# A nanobody against the MTTase N-terminal domain

The target is the MTTase N-terminal domain of tRNA-2-methylthio-N(6)-dimethylallyladenosine synthase, a tRNA-modifying enzyme, from Acetivibrio thermocellus. Its site is mostly helical, with both hydrophobic and charged side chains.

Target sequence: KLYCLNTFGCQMNEHDSEKLAGMLAEMGYAETDNVNESDLVIYNTCCVRENAELKVYGHLGMLKPLKNQKPDLVIAVCGCMMQQPEVVEHIKKTYSHVDLIFGTHNLYKFPELLYSAMD

Starting nanobody: EVQLVESGGGLVQPGGSLTLSCAASGSTISGYAMAWYRQAPGKKRELVAGIDDDGWTIYMDSVKGRFTISRDNAKNSVYLQMNSLRAEDTAVYYCAAIKVTYTGFTYYWGQGTLVTVSS

The two are predicted to dock like this:
């Protein structure tokens, strides 16, 4: 299985991306920078600038047709941006094809969350 | 608002190549995500390839490795290079501009250009 991990934001969330990559490696996933090959696409977002927020939304929107073609594709969004309830509700409402939304405090639970989303 | 005109469609033999162009007017494509869709007779319109304003690309599996989407913001144009064409690539190809806002996506469509792959 392949994953594509996209980190948007500041230096602080790059550390969280390294942790996610380590968990995924233990689960048998290999990294790719090509979303078109991926079984899992993750956005680790901690937006300090408003254009980064719209960039994430653009990617999520373009992934909708890809997910329609590949129903087993899992799309996850995490990071400190997901600590904001209004952002989480917006994603749930507008980008309903996103399978997982979790904040930084739930990072260590990621394998459980992923397993549940694949069910 | 942006208007899109596709060109470059035509009749081509299997294994051949074709370049589609999409010229935009009324607004710059800077800040838009751009995409090519296609619709074969009796089928739903489907995404072929997408490109965001920073050059991030997605491709459907059926065209990956054979088609290349590109954009030239200075010429206000988007291109689809189609190589190793197959009969199943026969369709009307549509250029789309995608304006991303906080509340969702707005699509602007061209009129389409017909590609026929036949021996």
């Amino acid at each position: 299985k392949l994953y594509c991990l996209n980190t948007f934001g500041c230096q602080m969330n790059e550390h969280d991306s390294e942790k996610l990559a380590g968990m995924l490696a233990e689960m048998g996933y290999a990294e790719t920078d090509n979303v078109n090959e991926s079984d899992l696409v993750i956005y680790n977002t901690c937006c300090v600038r408003e254009n980064a927020e719209l960039k994430v939304y653009g990617h999520l929107g373009m992934l909708k047709p890809l997910k329609n073609q590949k129903p087993d594709l899992v799309i996850a969004v995490c990071g400190c941006m997901m600590q904001q309830p209004e952002v989480v509700e917006h994603i749930k409402k507008t980008y309903s094809h996103v399978d997982l939304i979790f904040g930084t405090h739930n990072l260590y639970k990621f394998p459980e969350l992923l397993y549940s989303a694949m069910d | 608002e942006v208007q899109l005109v596709e060109s470059g469609g035509g009749l081509v033999q299997p294994g051949g190549s074709l370049t589609l162009s999409c010229a935009a007017s009324g607004s710059t494509i800077s800040g838009y995500a751009m995409a090519w869709y296609r619709q074969a007779p009796g089928k739903k319109r489907e995404l072929v390839a997408g490109i965001d304003d920073d050059g991030w690309t997605i491709y459907m599996d059926s065209v990956k490795g054979r088609f290349t989407i590109s954009r030239d913001n200075a010429k206000n144009s988007v291109y689809l290079q189609m190589n190793s064409l197959r009969a199943e690539d026969t369709a009307v190809y549509y250029c789309a501009a995608i304006k991303v806002t906080y509340t969702g996506f707005t699509y602007y469509w061209g009129q389409g250009t017909l590609v026929t792959v036949s021996s």

Every effect reported here rests on a model's assessment of a predicted interface, so structures and outcomes alike are computed, not measured. Numbering runs sequentially along each chain, without an antibody scheme.

At the start, the binder's CDR2 places Asp52 and Asp54 against target Lys55, and Trp56 against target Val35, His59, Met62 and Leu63. CDR3 covers target Tyr57, Gly58 and Gly61, while the framework meets target Pro65, Leu66 and Gln69. Each mutant is made from the running best and compared with it.

## The loops along the central helix

Does I58V, in CDR2, give tighter, looser or the same binding? Tighter, by prediction, and this mutant becomes the running best. Binder Ile58 rests on target Met62, whereas valine also meets target Val35 and Leu66. The shorter branched side chain may let the loop settle differently, since distant contacts shift too: binder Asp61 now touches target Lys70.

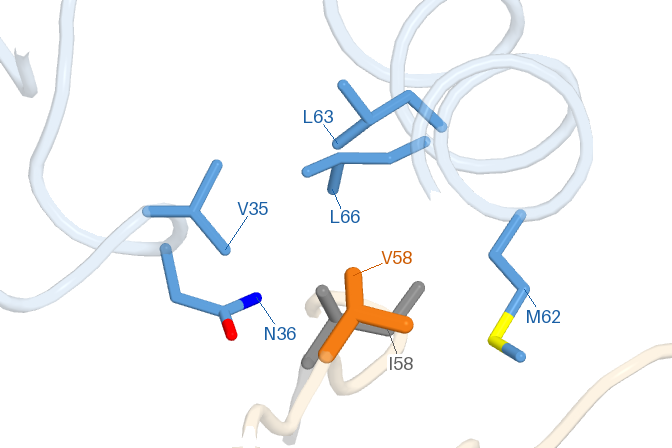
Close-up of I58V, with the old side chain in gray, the new one in orange, and target residues including Val35, Met62 and Leu66 in blue. In every panel, a dashed line is a polar contact in that particular model; the text goes by what most predictions agree on, which may be fewer bonds.

What does V100T, in CDR3, do to the strength of the complex? It weakens it in the model. Threonine resembles valine in shape and lies against the same target residues, Tyr57 and Gly58. It swaps a methyl for a hydroxyl, however, and burying that polar group probably carries a cost.

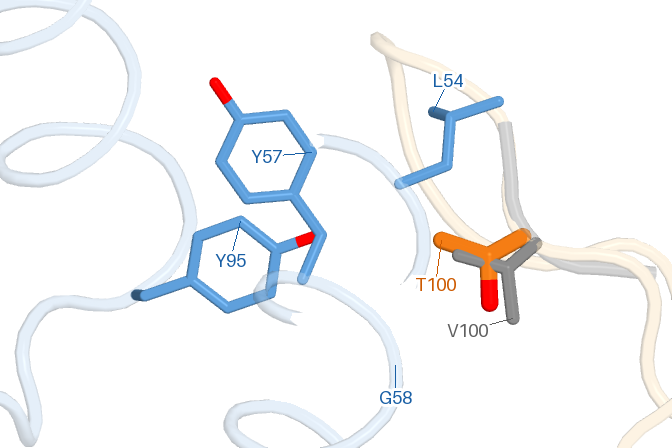
V100T beside target Leu54, Tyr57, Gly58 and Tyr95.

How would you characterise the outcome of A33K, in CDR1? Predicted binding is severely impaired. Binder Ala33 only grazes target Met62, while lysine lies against both that residue and target Gly58. Neither can balance a positive charge, which likely outweighs the added contact.

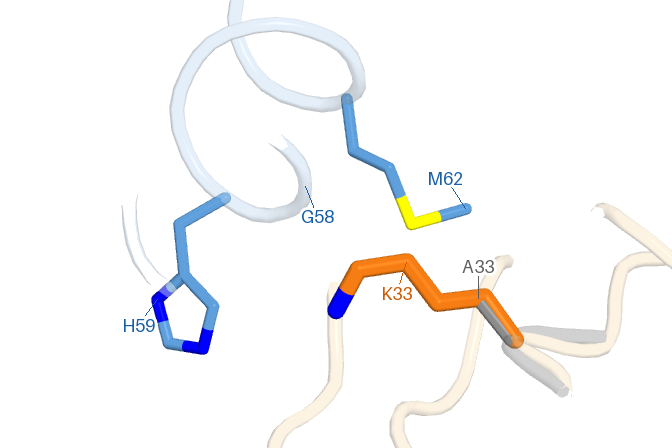
A33K beside target Gly58, His59 and Met62.

Does D52S, in CDR2, make this a better binder? No, it is predicted to make a far worse one. Binder Asp52 forms a salt bridge with target Lys55 and a hydrogen bond to target His59. Short, neutral serine presumably cannot replace that carboxylate, though the mutant cannot be placed reliably enough to read its contacts.

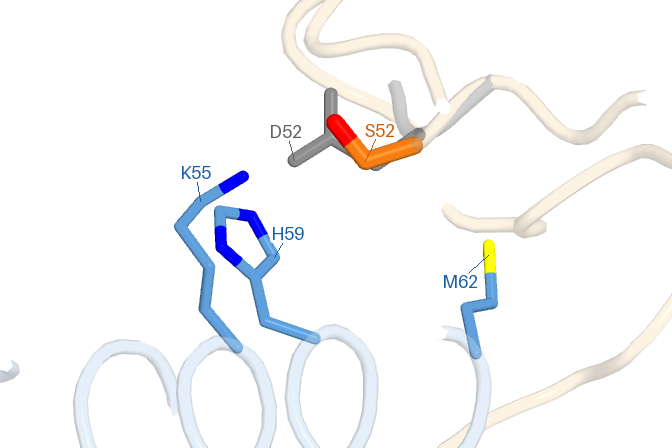
D52S laid onto the earlier design's pose, with target Lys55, His59 and Met62.

## CDR1 and the rim of the site

What is your verdict on A33Y in CDR1 together with Y102T in CDR3? Modelled binding is tighter, and both substitutions are carried forward. Binder Tyr33 covers target Gly58, His59 and Met62 and hydrogen-bonds to the backbone of target Lys55, well beyond alanine's reach. Binder Thr102 gives up the old ring's contact with target Leu54 and Tyr57 but keeps the backbone hydrogen bond to target His90. This mutant alone cannot tell us which change matters.

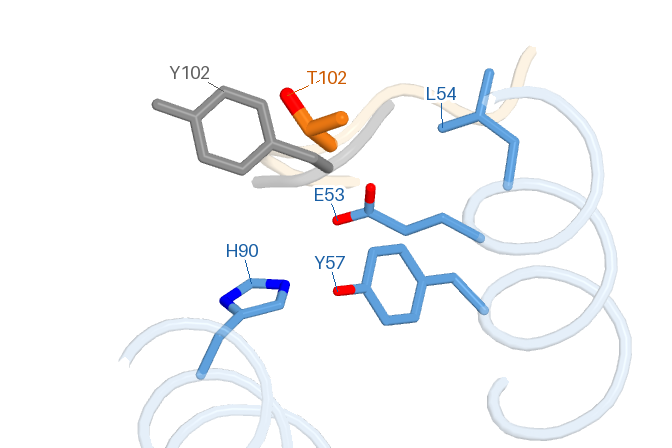
Y102T beside target Glu53, Leu54, Tyr57 and His90.

What does the reversal T102Y do to the strength of the complex? Nothing notable is predicted, so threonine stays. The restored ring lies on target Glu53, Leu54 and Tyr57, and the backbone bond to target His90 persists. Since either residue serves here, the preceding gain appears to come from binder Tyr33.

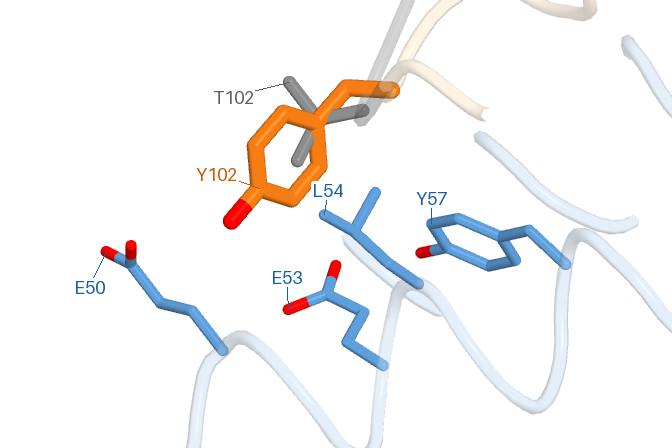
T102Y beside target Glu50, Glu53, Leu54 and Tyr57.

How does binding fare with Y59H in CDR2 plus T102R in CDR3? It is essentially unchanged in the model, and neither is kept. Binder His59 retains the backbone hydrogen bond to target Asn36 but loses tyrosine's packing there. Binder Arg102 adds a salt bridge to target Glu53 while still bonding to target His90. Backbone bonds may explain this tolerance, although opposing effects could also cancel.

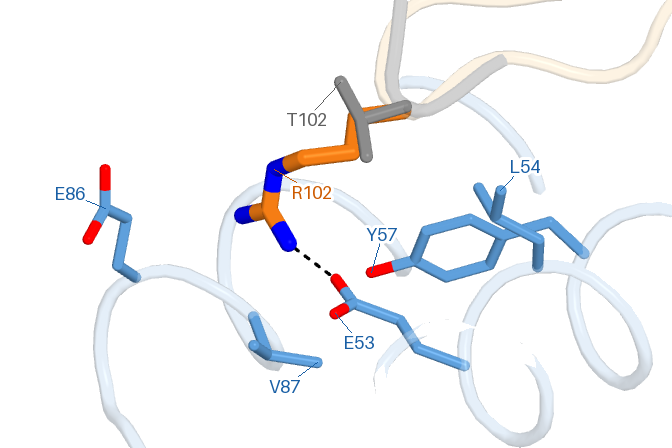
T102R beside target Glu53, Leu54, Tyr57, Glu86 and Val87.

Does Y33L, in CDR1, make a better binder? Yes, by prediction it does, and it becomes the running best. Leucine keeps the contacts with target Gly58 and Met62, giving up target His59 and the hydrogen bond to the backbone of target Lys55. Taken with alanine, lysine and tyrosine, this suggests that the position favors a medium-sized nonpolar group that fills the space without burying polar atoms.

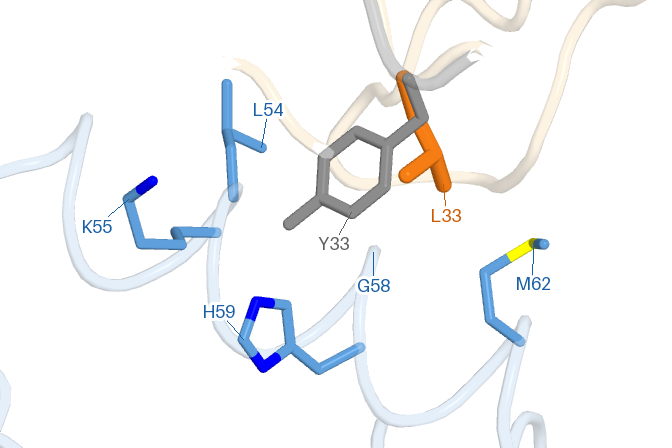
Y33L beside target Lys55, Gly58, His59 and Met62.

## The CDR2 face

Is binding tighter, looser or the same with Y59S? About the same, as computed, so tyrosine stays. Binder Ser59 makes the same backbone hydrogen bond to target Asn36. As with histidine earlier, the main chain seems to do the work, leaving the side chain fairly free to vary.

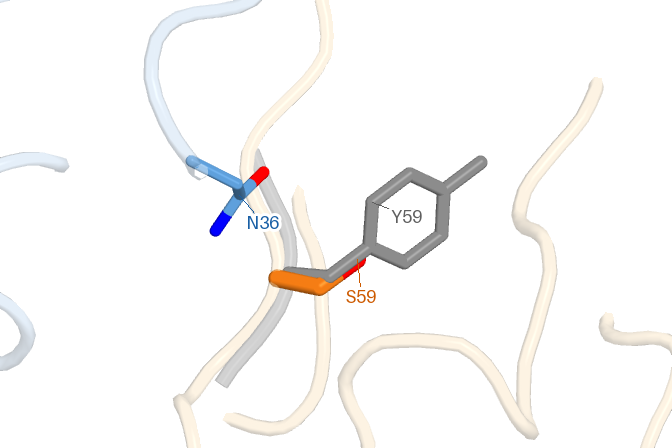
Y59S beside target Asn36.

What do D54K and W56D together do to the complex? They greatly weaken it in the prediction, and the binder sits differently. Binder Asp54 forms a salt bridge with target Lys55, whereas the lysine replacing it lies against target Asn51. Binder Asp56 takes over that bridge, but tryptophan's broad contact with target His59, Met62 and Leu63 is gone. Both the charge reversal and the lost ring could hurt, and we cannot separate them.

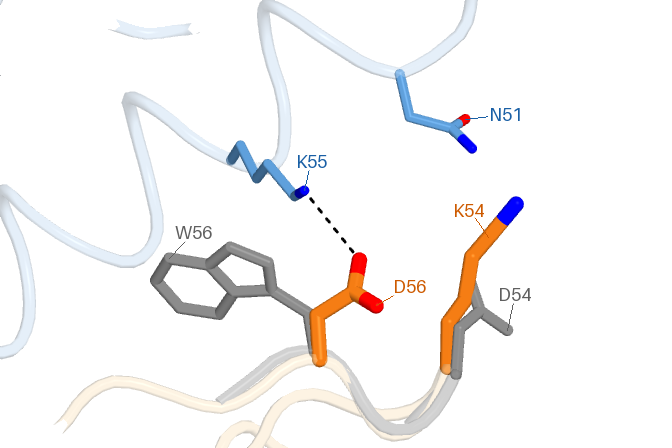
W56D and D54K, with the old binder laid onto the new pose, beside target Asn51 and Lys55.

How would you describe the outcome of V58I, which restores the starting residue? Predicted binding is about unchanged, and valine stays. Isoleucine keeps valine's contacts with target Val35 and Met62 and adds target Leu63 and Leu66, while binder Asp61 loses a salt bridge to target Lys70. Valine's earlier advantage thus seems to depend on the rest of the binder.

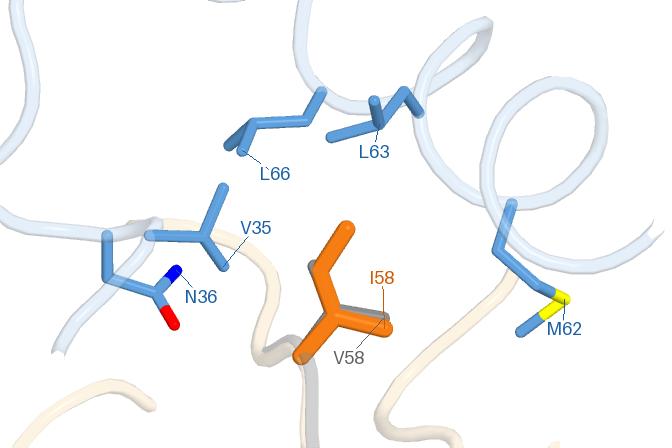
V58I beside target Val35, Met62, Leu63 and Leu66.

Is the nanobody a better binder with D52E? No, the model makes it a worse one. Binder Asp52 hydrogen-bonds to target His59, whereas glutamate merely rests against it. The charge is the same, so the extra methylene probably misplaces the carboxylate. Together with serine, this suggests that both chemistry and reach matter here.

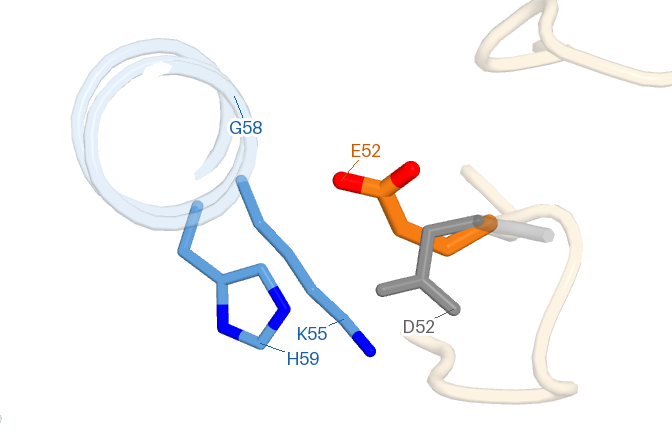
D52E beside target Lys55, Gly58 and His59.

## The CDR3 face

What is your verdict on V100F? Predicted binding is much looser. Binder Val100 fits against target Leu54, Tyr57 and Gly58. Phenylalanine loses the leucine contact, and nearby binder Phe105 comes away from target Tyr57, Gly58 and Gly61. The bulky ring apparently crowds its neighbor off the helix, so being hydrophobic is not enough.

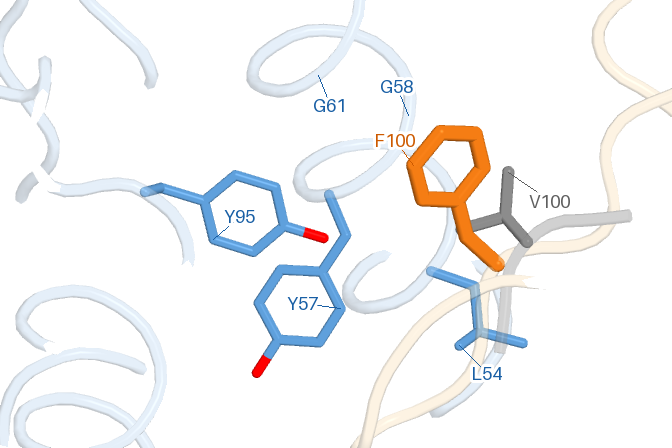
V100F beside target Leu54, Tyr57, Gly58 and Gly61.

How does T101K affect the strength of the complex? The model shows nothing notable, and threonine stays. Binder Thr101 only brushes target Leu54 and Tyr57, and lysine just skims the former. A position so lightly engaged can probably leave a charge in water.

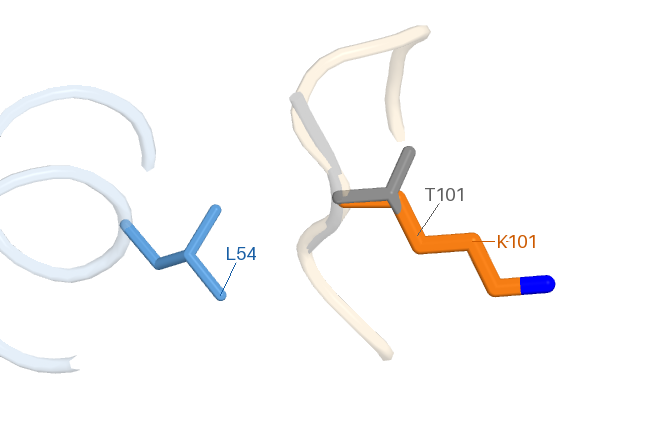
T101K beside target Leu54.

How would you characterise binding after F105H? It is predicted to be about unchanged, so phenylalanine stays. Binder Phe105 lies across target Tyr57, Gly58 and Gly61, while histidine instead touches and hydrogen-bonds to target Tyr95. The new polar interaction may offset the lost packing.

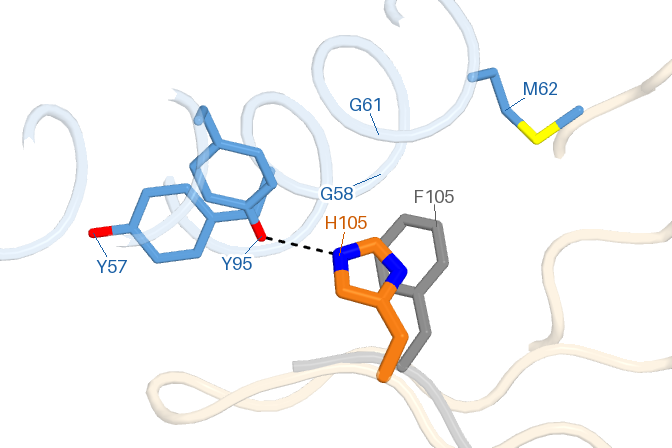
F105H beside target Tyr57, Gly58, Gly61 and Tyr95.

## Around target Met62 and Pro65

Does A35W, in CDR1, make a better binder? No, a worse one is predicted. Binder Ala35 scarcely reaches target Met62, while tryptophan presses on both it and target Pro65. Meanwhile binder Leu47, Val58 and Met60 lose contact with target Met62, Val35 and Leu66, respectively. The large ring seems to gain its contacts at their expense.

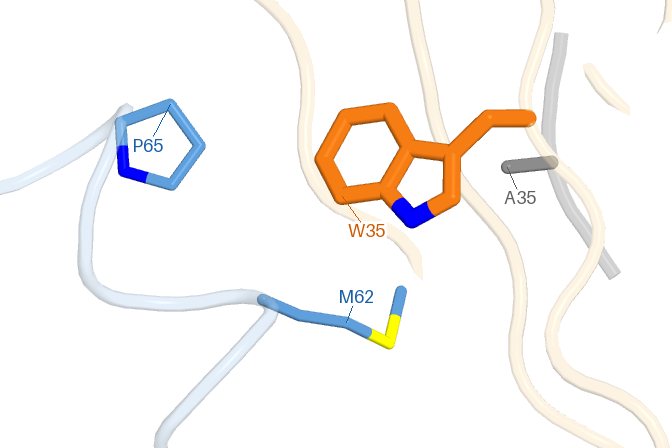
A35W beside target Met62 and Pro65.

Does G50Y, in CDR2, leave binding tighter, looser or the same? Far looser, as modelled. Binder Gly50 hardly touches target Met62, and tyrosine extends onto target Met62 and Pro65. Other contacts appear too, but binder Leu33, Leu47 and Val58 part from target Gly58, Met62 and Val35, respectively. Glycine probably provides room for the target helix to sit close.

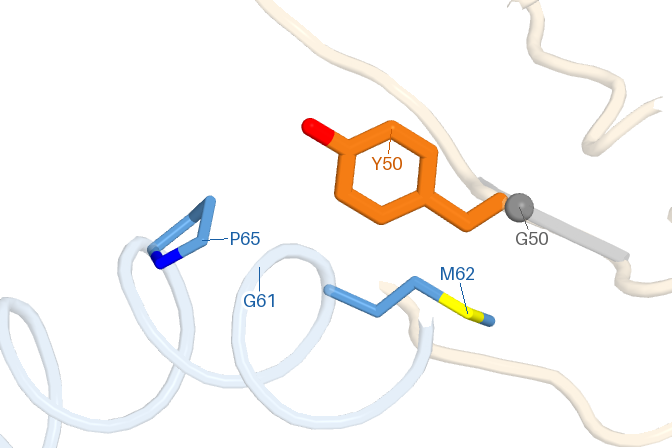
G50Y beside target Gly61, Met62 and Pro65.

## CDR3 and the acidic edge

What do T102R and F105H together do to the strength of the complex? Nothing notable in the prediction, and the running best stands. Binder Arg102 keeps threonine's backbone bond to target His90 and adds salt bridges to target Glu50 and Glu53. Binder His105 again trades the helix contacts for target Tyr95. Exposed salt bridges often gain little over hydration by water, which may be the case here.

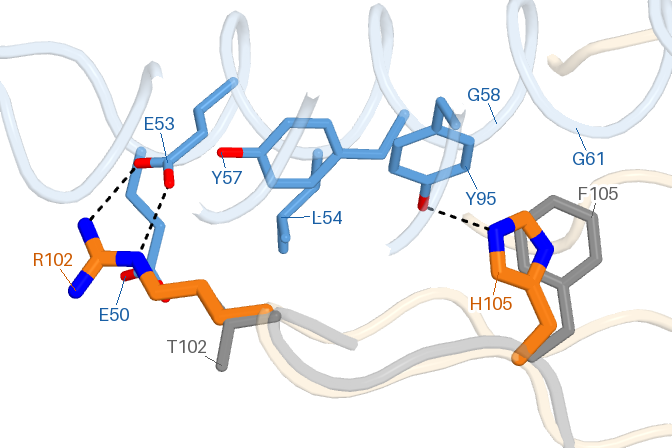
T102R and F105H beside target Glu50, Glu53, Tyr57 and Tyr95.

## The whole interface

The overall best design carries A33L, I58V and Y102T relative to the start. It is predicted to bind far better, and its interface is modelled with confidence.

Final sequence: EVQLVESGGGLVQPGGSLTLSCAASGSTISGYLMAWYRQAPGKKRELVAGIDDDGWTVYMDSVKGRFTISRDNAKNSVYLQMNSLRAEDTAVYYCAAIKVTTTGFTYYWGQGTLVTVSS

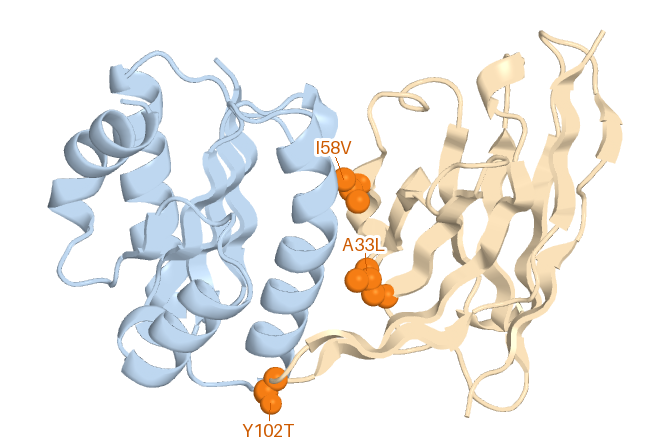
The whole final complex, with the target in pale blue, the binder in pale orange, and side chains that differ from the start as orange spheres.

So what does this target want from a binder? The predictions favor well-fitted nonpolar side chains over the helix bearing target Gly58 and Met62. On the binder, that means leucine at 33, valine or isoleucine at 58, and valine at 100. They also favor binder Asp52, with the reach to hydrogen-bond to target His59. Keeping binder Asp54 against target Lys55 and binder Trp56 on the hydrophobic patch is favored too, though these two are tested only together.

The modelled rim is more forgiving. Binder positions 59 and 102 make backbone hydrogen bonds and accept varied side chains, 101 tolerates lysine, and 105 takes phenylalanine or histidine.

The predictions argue against a positive charge at binder position 33, a polar or bulky residue at 100, a shorter neutral or longer acidic one at 52, and large rings at 35 or 50, where small residues appear to leave the room that the target helix needs.